Side-chain preferences of a nanobody against a bacterial MoaD/ThiS family protein

A phenylalanine sits on a strand of this bacterial MoaD/ThiS family protein, in a site it shares with tyrosines, leucines and a few charged residues. All structures and binding effects described here come from computed models of the interface, not from measurement.

Target sequence: MESKHMVRLELYGMARHLVGAGDMRVPVAPDATVGALLREAARLAPALVGVVLEADGTPIAPNYVLLDGRGTAALDDPVSDGDRPCLFVLASGG

Starting nanobody: EVQLVESGGGVVQPGGSLRLSCAASGSTSIIDIMAWYRQAPGKQRELVALITRDGSTNSADSVKGRFTISRVNAKDTVYLQMNSLRPEDTALYYCYMFGRLDGSYAEYWGQGTLVTVSS

Co-folded model of the target and the binder:
Amino acid sequence: MESKHMVRLELYGMARHLVGAGDMRVPVAPDATVGALLREAARLAPALVGVVLEADGTPIAPNYVLLDGRGTAALDDPVSDGDRPCLFVLASGG
Amino acid sequence: EVQLVESGGGVVQPGGSLRLSCAASGSTSIIDIMAWYRQAPGKQRELVALITRDGSTNSADSVKGRFTISRVNAKDTVYLQMNSLRPEDTALYYCYMFGRLDGSYAEYWGQGTLVTVSS
């Protein structure tokens, strides 16, 4: 039986526009990393791929994931269901 | 309420330099991203440069090598050193900050400071 946690990924900027919501709930394994979270987010919301995220979930520079209280996150950083990660996408003029 | 206060804009000849600064007032927020945007007449607002809390930077190709962004975290202050200015750099420059306040992410914009590069 798979155990999964629901992580609320907050979306800002173009990511919010592309998904049409201010957040998305992403099921991940209990020991998931930020990279695993983003890979699942890319799978659940294909509109992000090629614009905000690579197909493997890697943020397209200069987009960042922020972890509450810890600043910018590396892809191998752990994430848990108590975290509120934010996919920050650079505000653009157009 | 967080307010961003920009300074340093003005009129300068081509080839000249200016240093913009922007400080967040009334804030104890953790500011993750600080940036400068600009908007020239008839153009869309564009990113000039950004800097993360740990000091990583990204700049528009049109300003690389000429503009340098920096920040002082203890003062919630961001700077833009603009060298080798060109007439096409003429624009309203906006300070931008993004961070967490009271458990929510918030975006802050300054009112803008005008930079005019003309002979």
């Amino acid at each position: 039986m798979e155990s999964k946690h629901m992580v609320r990924l907050e979306l800002y900027g173009m990511a919010r526009h592309l998904v049409g919501a201010g957040d998305m709930r992403v099921p991940v394994a209990p020991d998931a990393t930020v990279g695993a979270l983003l890979r699942e987010a890319a799978r659940l919301a294909p509109a992000l791929v090629g614009v905000v995220l690579e197909a493997d979930g890697t943020p397209i520079a200069p987009n960042y994931v922020l972890l509450d209280g810890r600043g910018t996150a590396a892809l191998d950083d752990p994430v848990s269901d108590g975290d509120r990660p934010c996919l920050f996408v650079l505000a653009s003029g157009g | 309420e967080v307010q961003l206060v920009e300074s340093g804009g003005g009129v300068v000849q081509p080839g000249g330099s200016l240093r913009l600064s922007c400080a967040a007032s009334g804030s104890t927020s953790i500011i993750d991203i600080m940036a400068w945007y600009r908007q020239a007449p008839g153009k869309q607002r564009e990113l000039v440069a950004l800097i993360t809390r740990d000091g990583s930077t990204n700049s528009a190709d049109s300003v690389k090598g000429r503009f340098t962004i920096s920040r002082v975290n203890a003062k919630d202050t961001v700077y833009l050193q603009m060298n080798s200015l060109r007439p096409e750099d003429t624009a309203l420059y906006y300070c931008y900050m993004f961070g967490r306040l009271d458990g929510s992410y918030a975006e802050y914009w300054g009112q803008g400071t005008l930079v005019t590069v003309s002979s």

Numbering is sequential along each chain, with no antibody scheme applied. Replacements are always in the nanobody, and each mutant is compared with the template, the best design so far.

The predicted effect of F98→L + R100→L on binding is unfavorable. In the template's CDR3, F98 rests against target Y12, L66, C86 and F88, while R100 forms salt bridges with target E10 and D68. The mutant gives up both ring and charge, and cannot be placed reliably on the target.

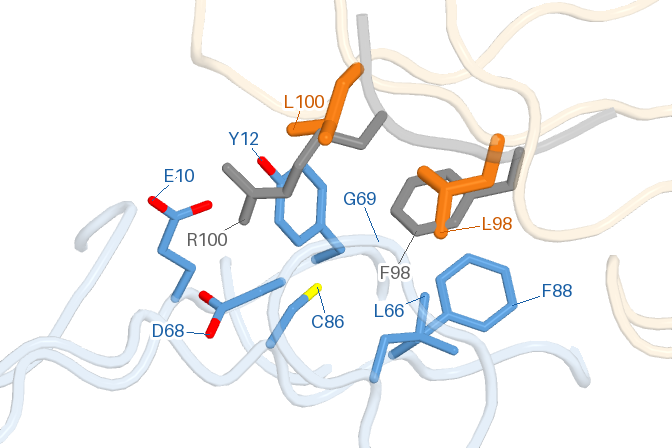
F98→L + R100→L near target E10, D68 and F88, with old side chains gray, new ones orange and target residues blue. The close-ups each come from a single predicted structure, whose polar contacts are dashed; the text counts only contacts that most of the models share.

Incorporating D32→K + Y105→G is expected to reduce affinity. D32 in CDR1 touches target L66, and Y105 in CDR3 covers L66 and C86. No dependable pose emerges; glycine may leave that nonpolar patch bare, although the charge reversal could also contribute.

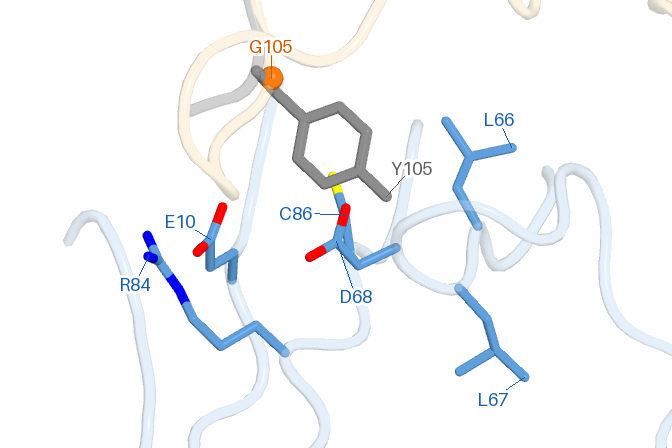
Y105→G, overlaid on the template's pose, near target L66 and C86.

The next pair, T52→L + F98→Y, hurts predicted binding. T52 in CDR2 lies against target Y64 and T72. The mutant's placement is uncertain, but leucine might crowd that spot, and a hydroxyl at 98 might suit its largely nonpolar surroundings poorly.

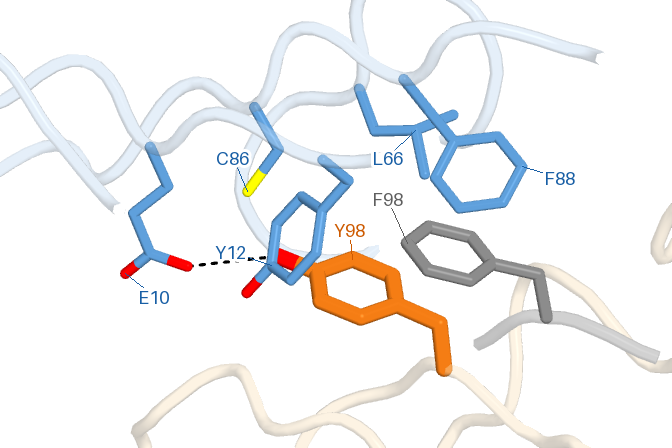
F98→Y near target Y12, L66 and F88.

With Y105→V + E107→Y, modelled affinity falls below the template's. E107 in CDR3 has no stable contact to lose, whereas valine may be too short to replace the Y105 ring against target L66 and C86. Without a settled pose, this remains conjecture.

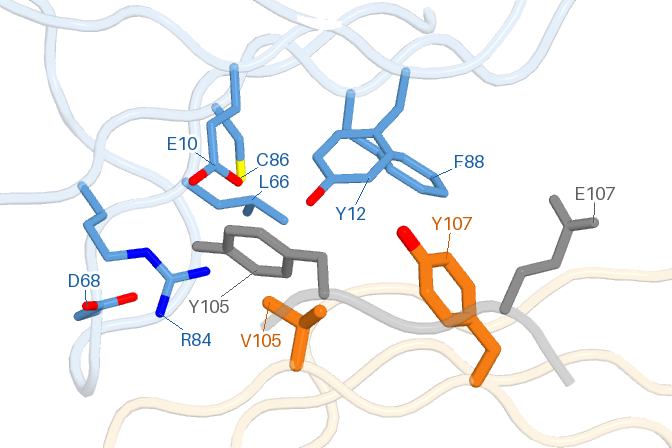
Y105→V + E107→Y near target L66, C86 and F88.

The Y105→N + E107→L mutant is predicted to bind less strongly than the template. Its orientation is also unresolved. A small polar amide is plausibly a poor cover for target L66 and C86, and leucine at 107 does not compensate.

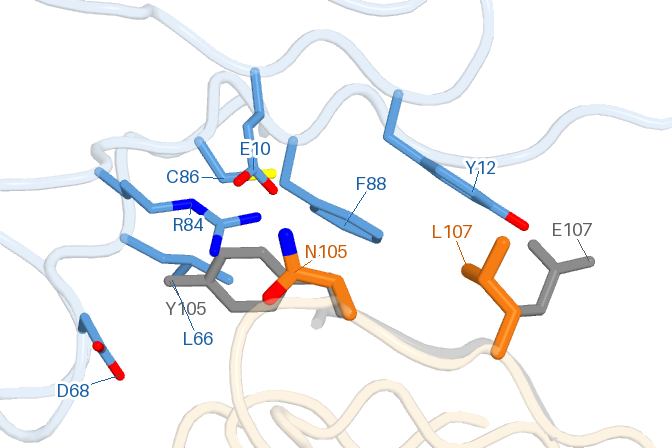
Y105→N + E107→L, overlaid on the template's pose, near target L66, C86 and F88.

For I33→V + Y96→I, the computed effect on binding is unfavorable. I33 in CDR1 meets target Y64 and F88, and Y96 at the base of CDR3 also meets F88. Both side chains shrink, possibly loosening the fit around these rings, and no reliable complex results.

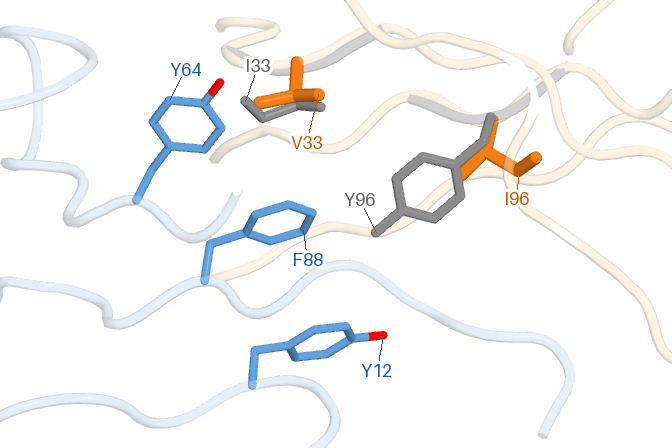
I33→V + Y96→I, overlaid on the template's pose, near target Y64 and F88.

Introducing T52→P + Y105→E lowers predicted affinity. Proline constrains the CDR2 backbone beside target Y64, while glutamate puts a charge where a ring covered target L66 and C86. Either could explain the loss, as the model settles on no clear arrangement.

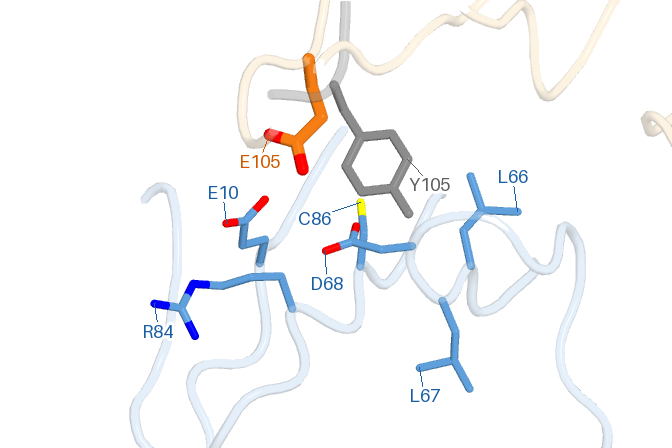
Y105→E near target L66, D68 and C86.

The combination L50→N + F98→I greatly helps predicted binding. In CDR2, L50 lay against target P62 and Y64; N50 instead hydrogen-bonds to Y64 and touches L90. I98 keeps only F88 among the old ring's partners, and the nanobody shifts. Its I33 leaves target F88 and gains T72, its Y96 largely withdraws from F88, and framework L47 gains P62. Framework Y37 moves its hydrogen bond from the target backbone at A91 to L90.

The new polar bond and a more compact residue at 98 may together permit better seating, though neither replacement is tested alone. Both are carried forward as the new template.

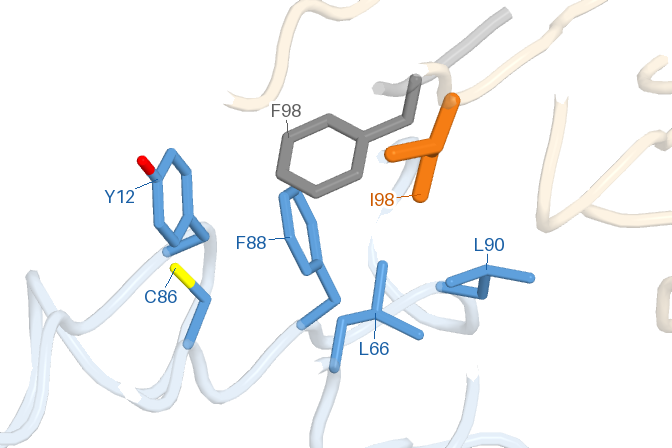
F98→I near target L66, F88 and L90.

With I98→L + G103→E, modelled affinity drops far below this template's. L98 still touches target F88, and in CDR3, where G103 only grazed target D68, E103 gains a salt bridge and a backbone hydrogen bond with target R84. However, nanobody R100 now approaches the like-charged R84, L47 loses target L90, and Y105 loses a hydrogen bond to the backbone of target L67. These disturbances apparently outweigh the new bridge.

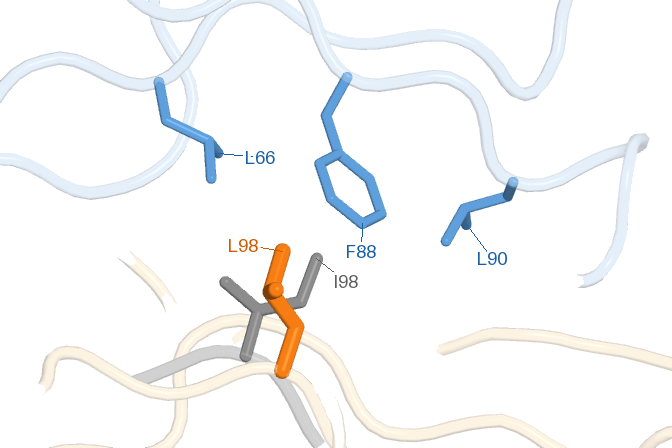
I98→L near target L66, F88 and L90.

The R100→S + E107→W mutant is expected to bind far less strongly. In the template, R100 lies along target D68 and G69, pairing with the D68 charge, and E107 now rests on target F88. Serine lacks arginine's reach and tryptophan may crowd F88, but no trustworthy pose distinguishes these possibilities.

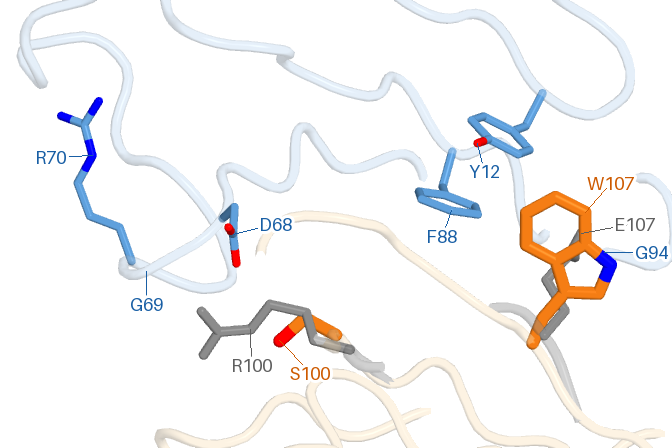
R100→S + E107→W, overlaid on the template's pose, near target D68, G69 and F88.

The predicted effect of D32→M + I98→M is strongly unfavorable. D32 only brushes target L66 and G71, while I98 sits against F88. The mutant cannot be positioned with confidence; flexible methionine may fail to reproduce isoleucine's compact, branched fit.

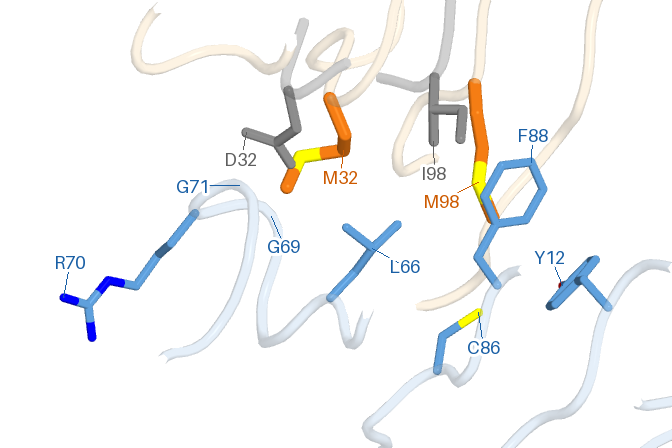
D32→M + I98→M near target L66, G71 and F88.

Incorporating N50→Q + T52→M sharply reduces computed affinity. Both CDR2 positions meet target Y64, N50 through its hydrogen bond. Glutamine keeps the amide but extends it, and methionine adds bulk. The placement is ambiguous, though the result suggests little room for longer side chains here.

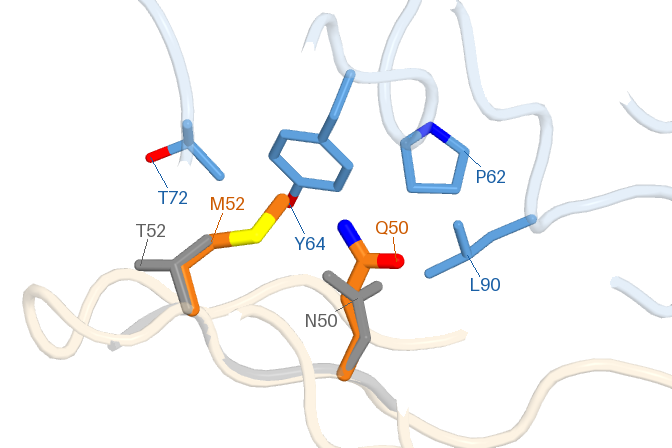
N50→Q + T52→M, overlaid on the template's pose, near target Y64, T72 and L90.

The pair Y105→G + E107→S badly hurts predicted binding. Y105 spans target L66, L67, C86 and F88, with E107 also against F88. Truncating both probably strips much of CDR3's cover from these strands, and no convincing pose remains.

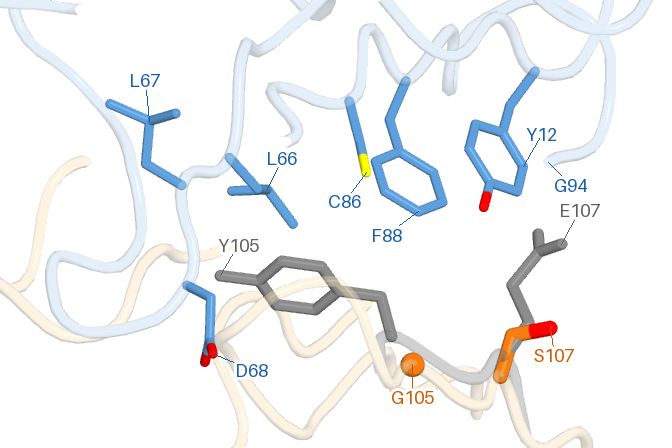
Y105→G + E107→S, overlaid on the template's pose, near target L66, C86 and F88.

With Y96→V + R100→K, modelled affinity is diminished. Y96 only skims target F88 and G94, and V96 makes no lasting contact. K100 preserves the salt bridge to target D68 but no longer lies against G69. Retaining the charge is evidently insufficient, perhaps because peripheral packing is lost.

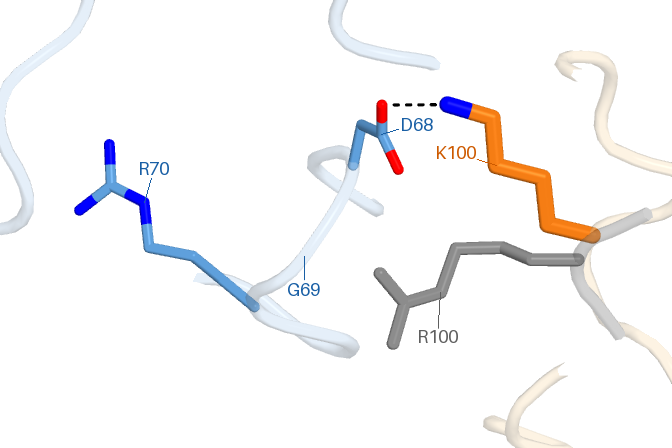
R100→K near target D68, G69 and R70.

The I33→K + E107→D mutant is predicted to bind much less strongly. I33 nestles among target Y64, L66 and T72, where a lysine charge would probably be costly, and aspartate may fall short of target F88. The binding geometry is undetermined, so neither explanation is established.

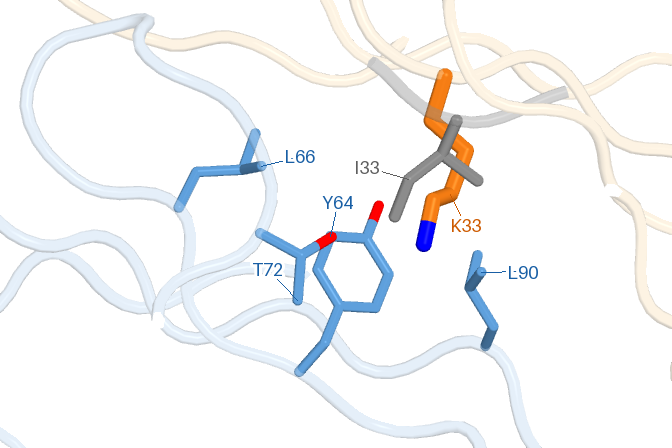
I33→K, overlaid on the template's pose, near target Y64, L66 and T72.

For G103→N + Y105→F, the computed effect on binding is favorable. N103, like glycine, only grazes target D68. F105 lacks tyrosine's hydrogen bond to the target L67 backbone but keeps its packing on L66, L67, C86 and F88 and adds D68. The gain comes despite nanobody R100 losing its salt bridge to D68 and T52 losing target T72. Better seating of the ring is plausible, although asparagine could also influence the loop. Both replacements join the template.

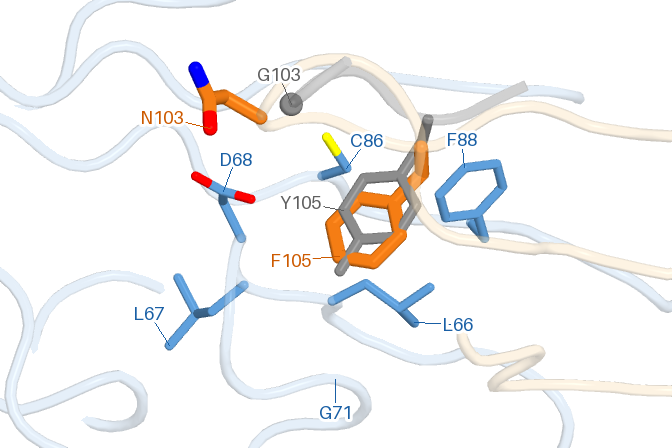
G103→N + Y105→F near target L66, D68, C86 and F88.

Introducing T52→S + I98→L greatly lowers expected affinity. Serine removes a methyl group beside target Y64, and leucine moves the branch point beside target F88. No secure pose is found, and such conservative changes suggest, without proving, a fit sensitive to shape.

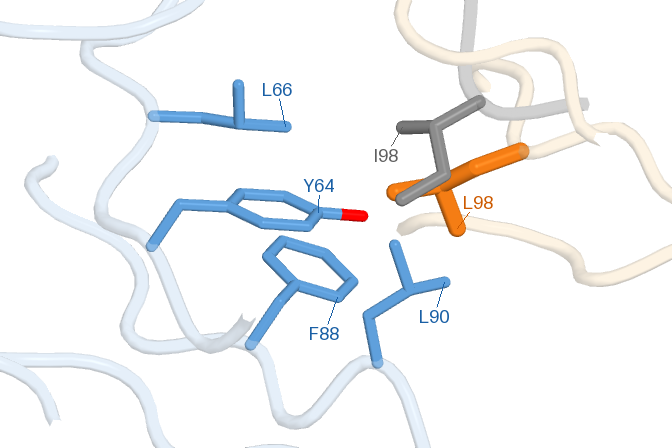
I98→L near target Y64, F88 and L90.

The best design overall carries L50→N + F98→I + G103→N + Y105→F. It is predicted to bind far better than the starting nanobody, and its interface is modelled with confidence.

Final nanobody: EVQLVESGGGVVQPGGSLRLSCAASGSTSIIDIMAWYRQAPGKQRELVANITRDGSTNSADSVKGRFTISRVNAKDTVYLQMNSLRPEDTALYYCYMIGRLDNSFAEYWGQGTLVTVSS

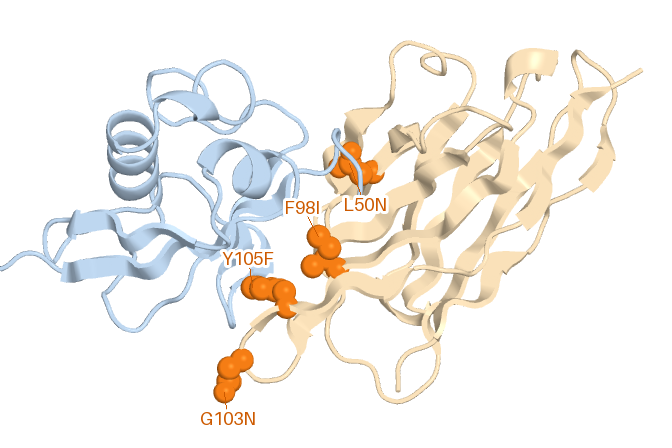
The final complex, with the target pale blue, the nanobody pale orange and side chains that differ from the start as orange spheres.

The predictions favor a binder that covers the target's nonpolar strand surface with closely fitted side chains. Around target F88, they favor isoleucine at nanobody position 98, glutamate at 107 and an aromatic ring at 105, with phenylalanine also spanning target L66, L67, D68 and C86. Around target Y64, they favor a short hydrogen-bonding asparagine at 50, flanked by branched I33 and T52. Nanobody Y37, L47 and N58 complete the interface along the loops bearing target P62 and L90.

Because every mutant pairs two replacements, these preferences are inferences. The modelled results argue against small or charged residues at 105, leucine or methionine at 98, longer side chains at 50 and 52, and a charge at 33. They favor keeping R100, though its salt bridge appears dispensable, and give little reason to pursue a bridge to target R84 at the expense of the surrounding fit.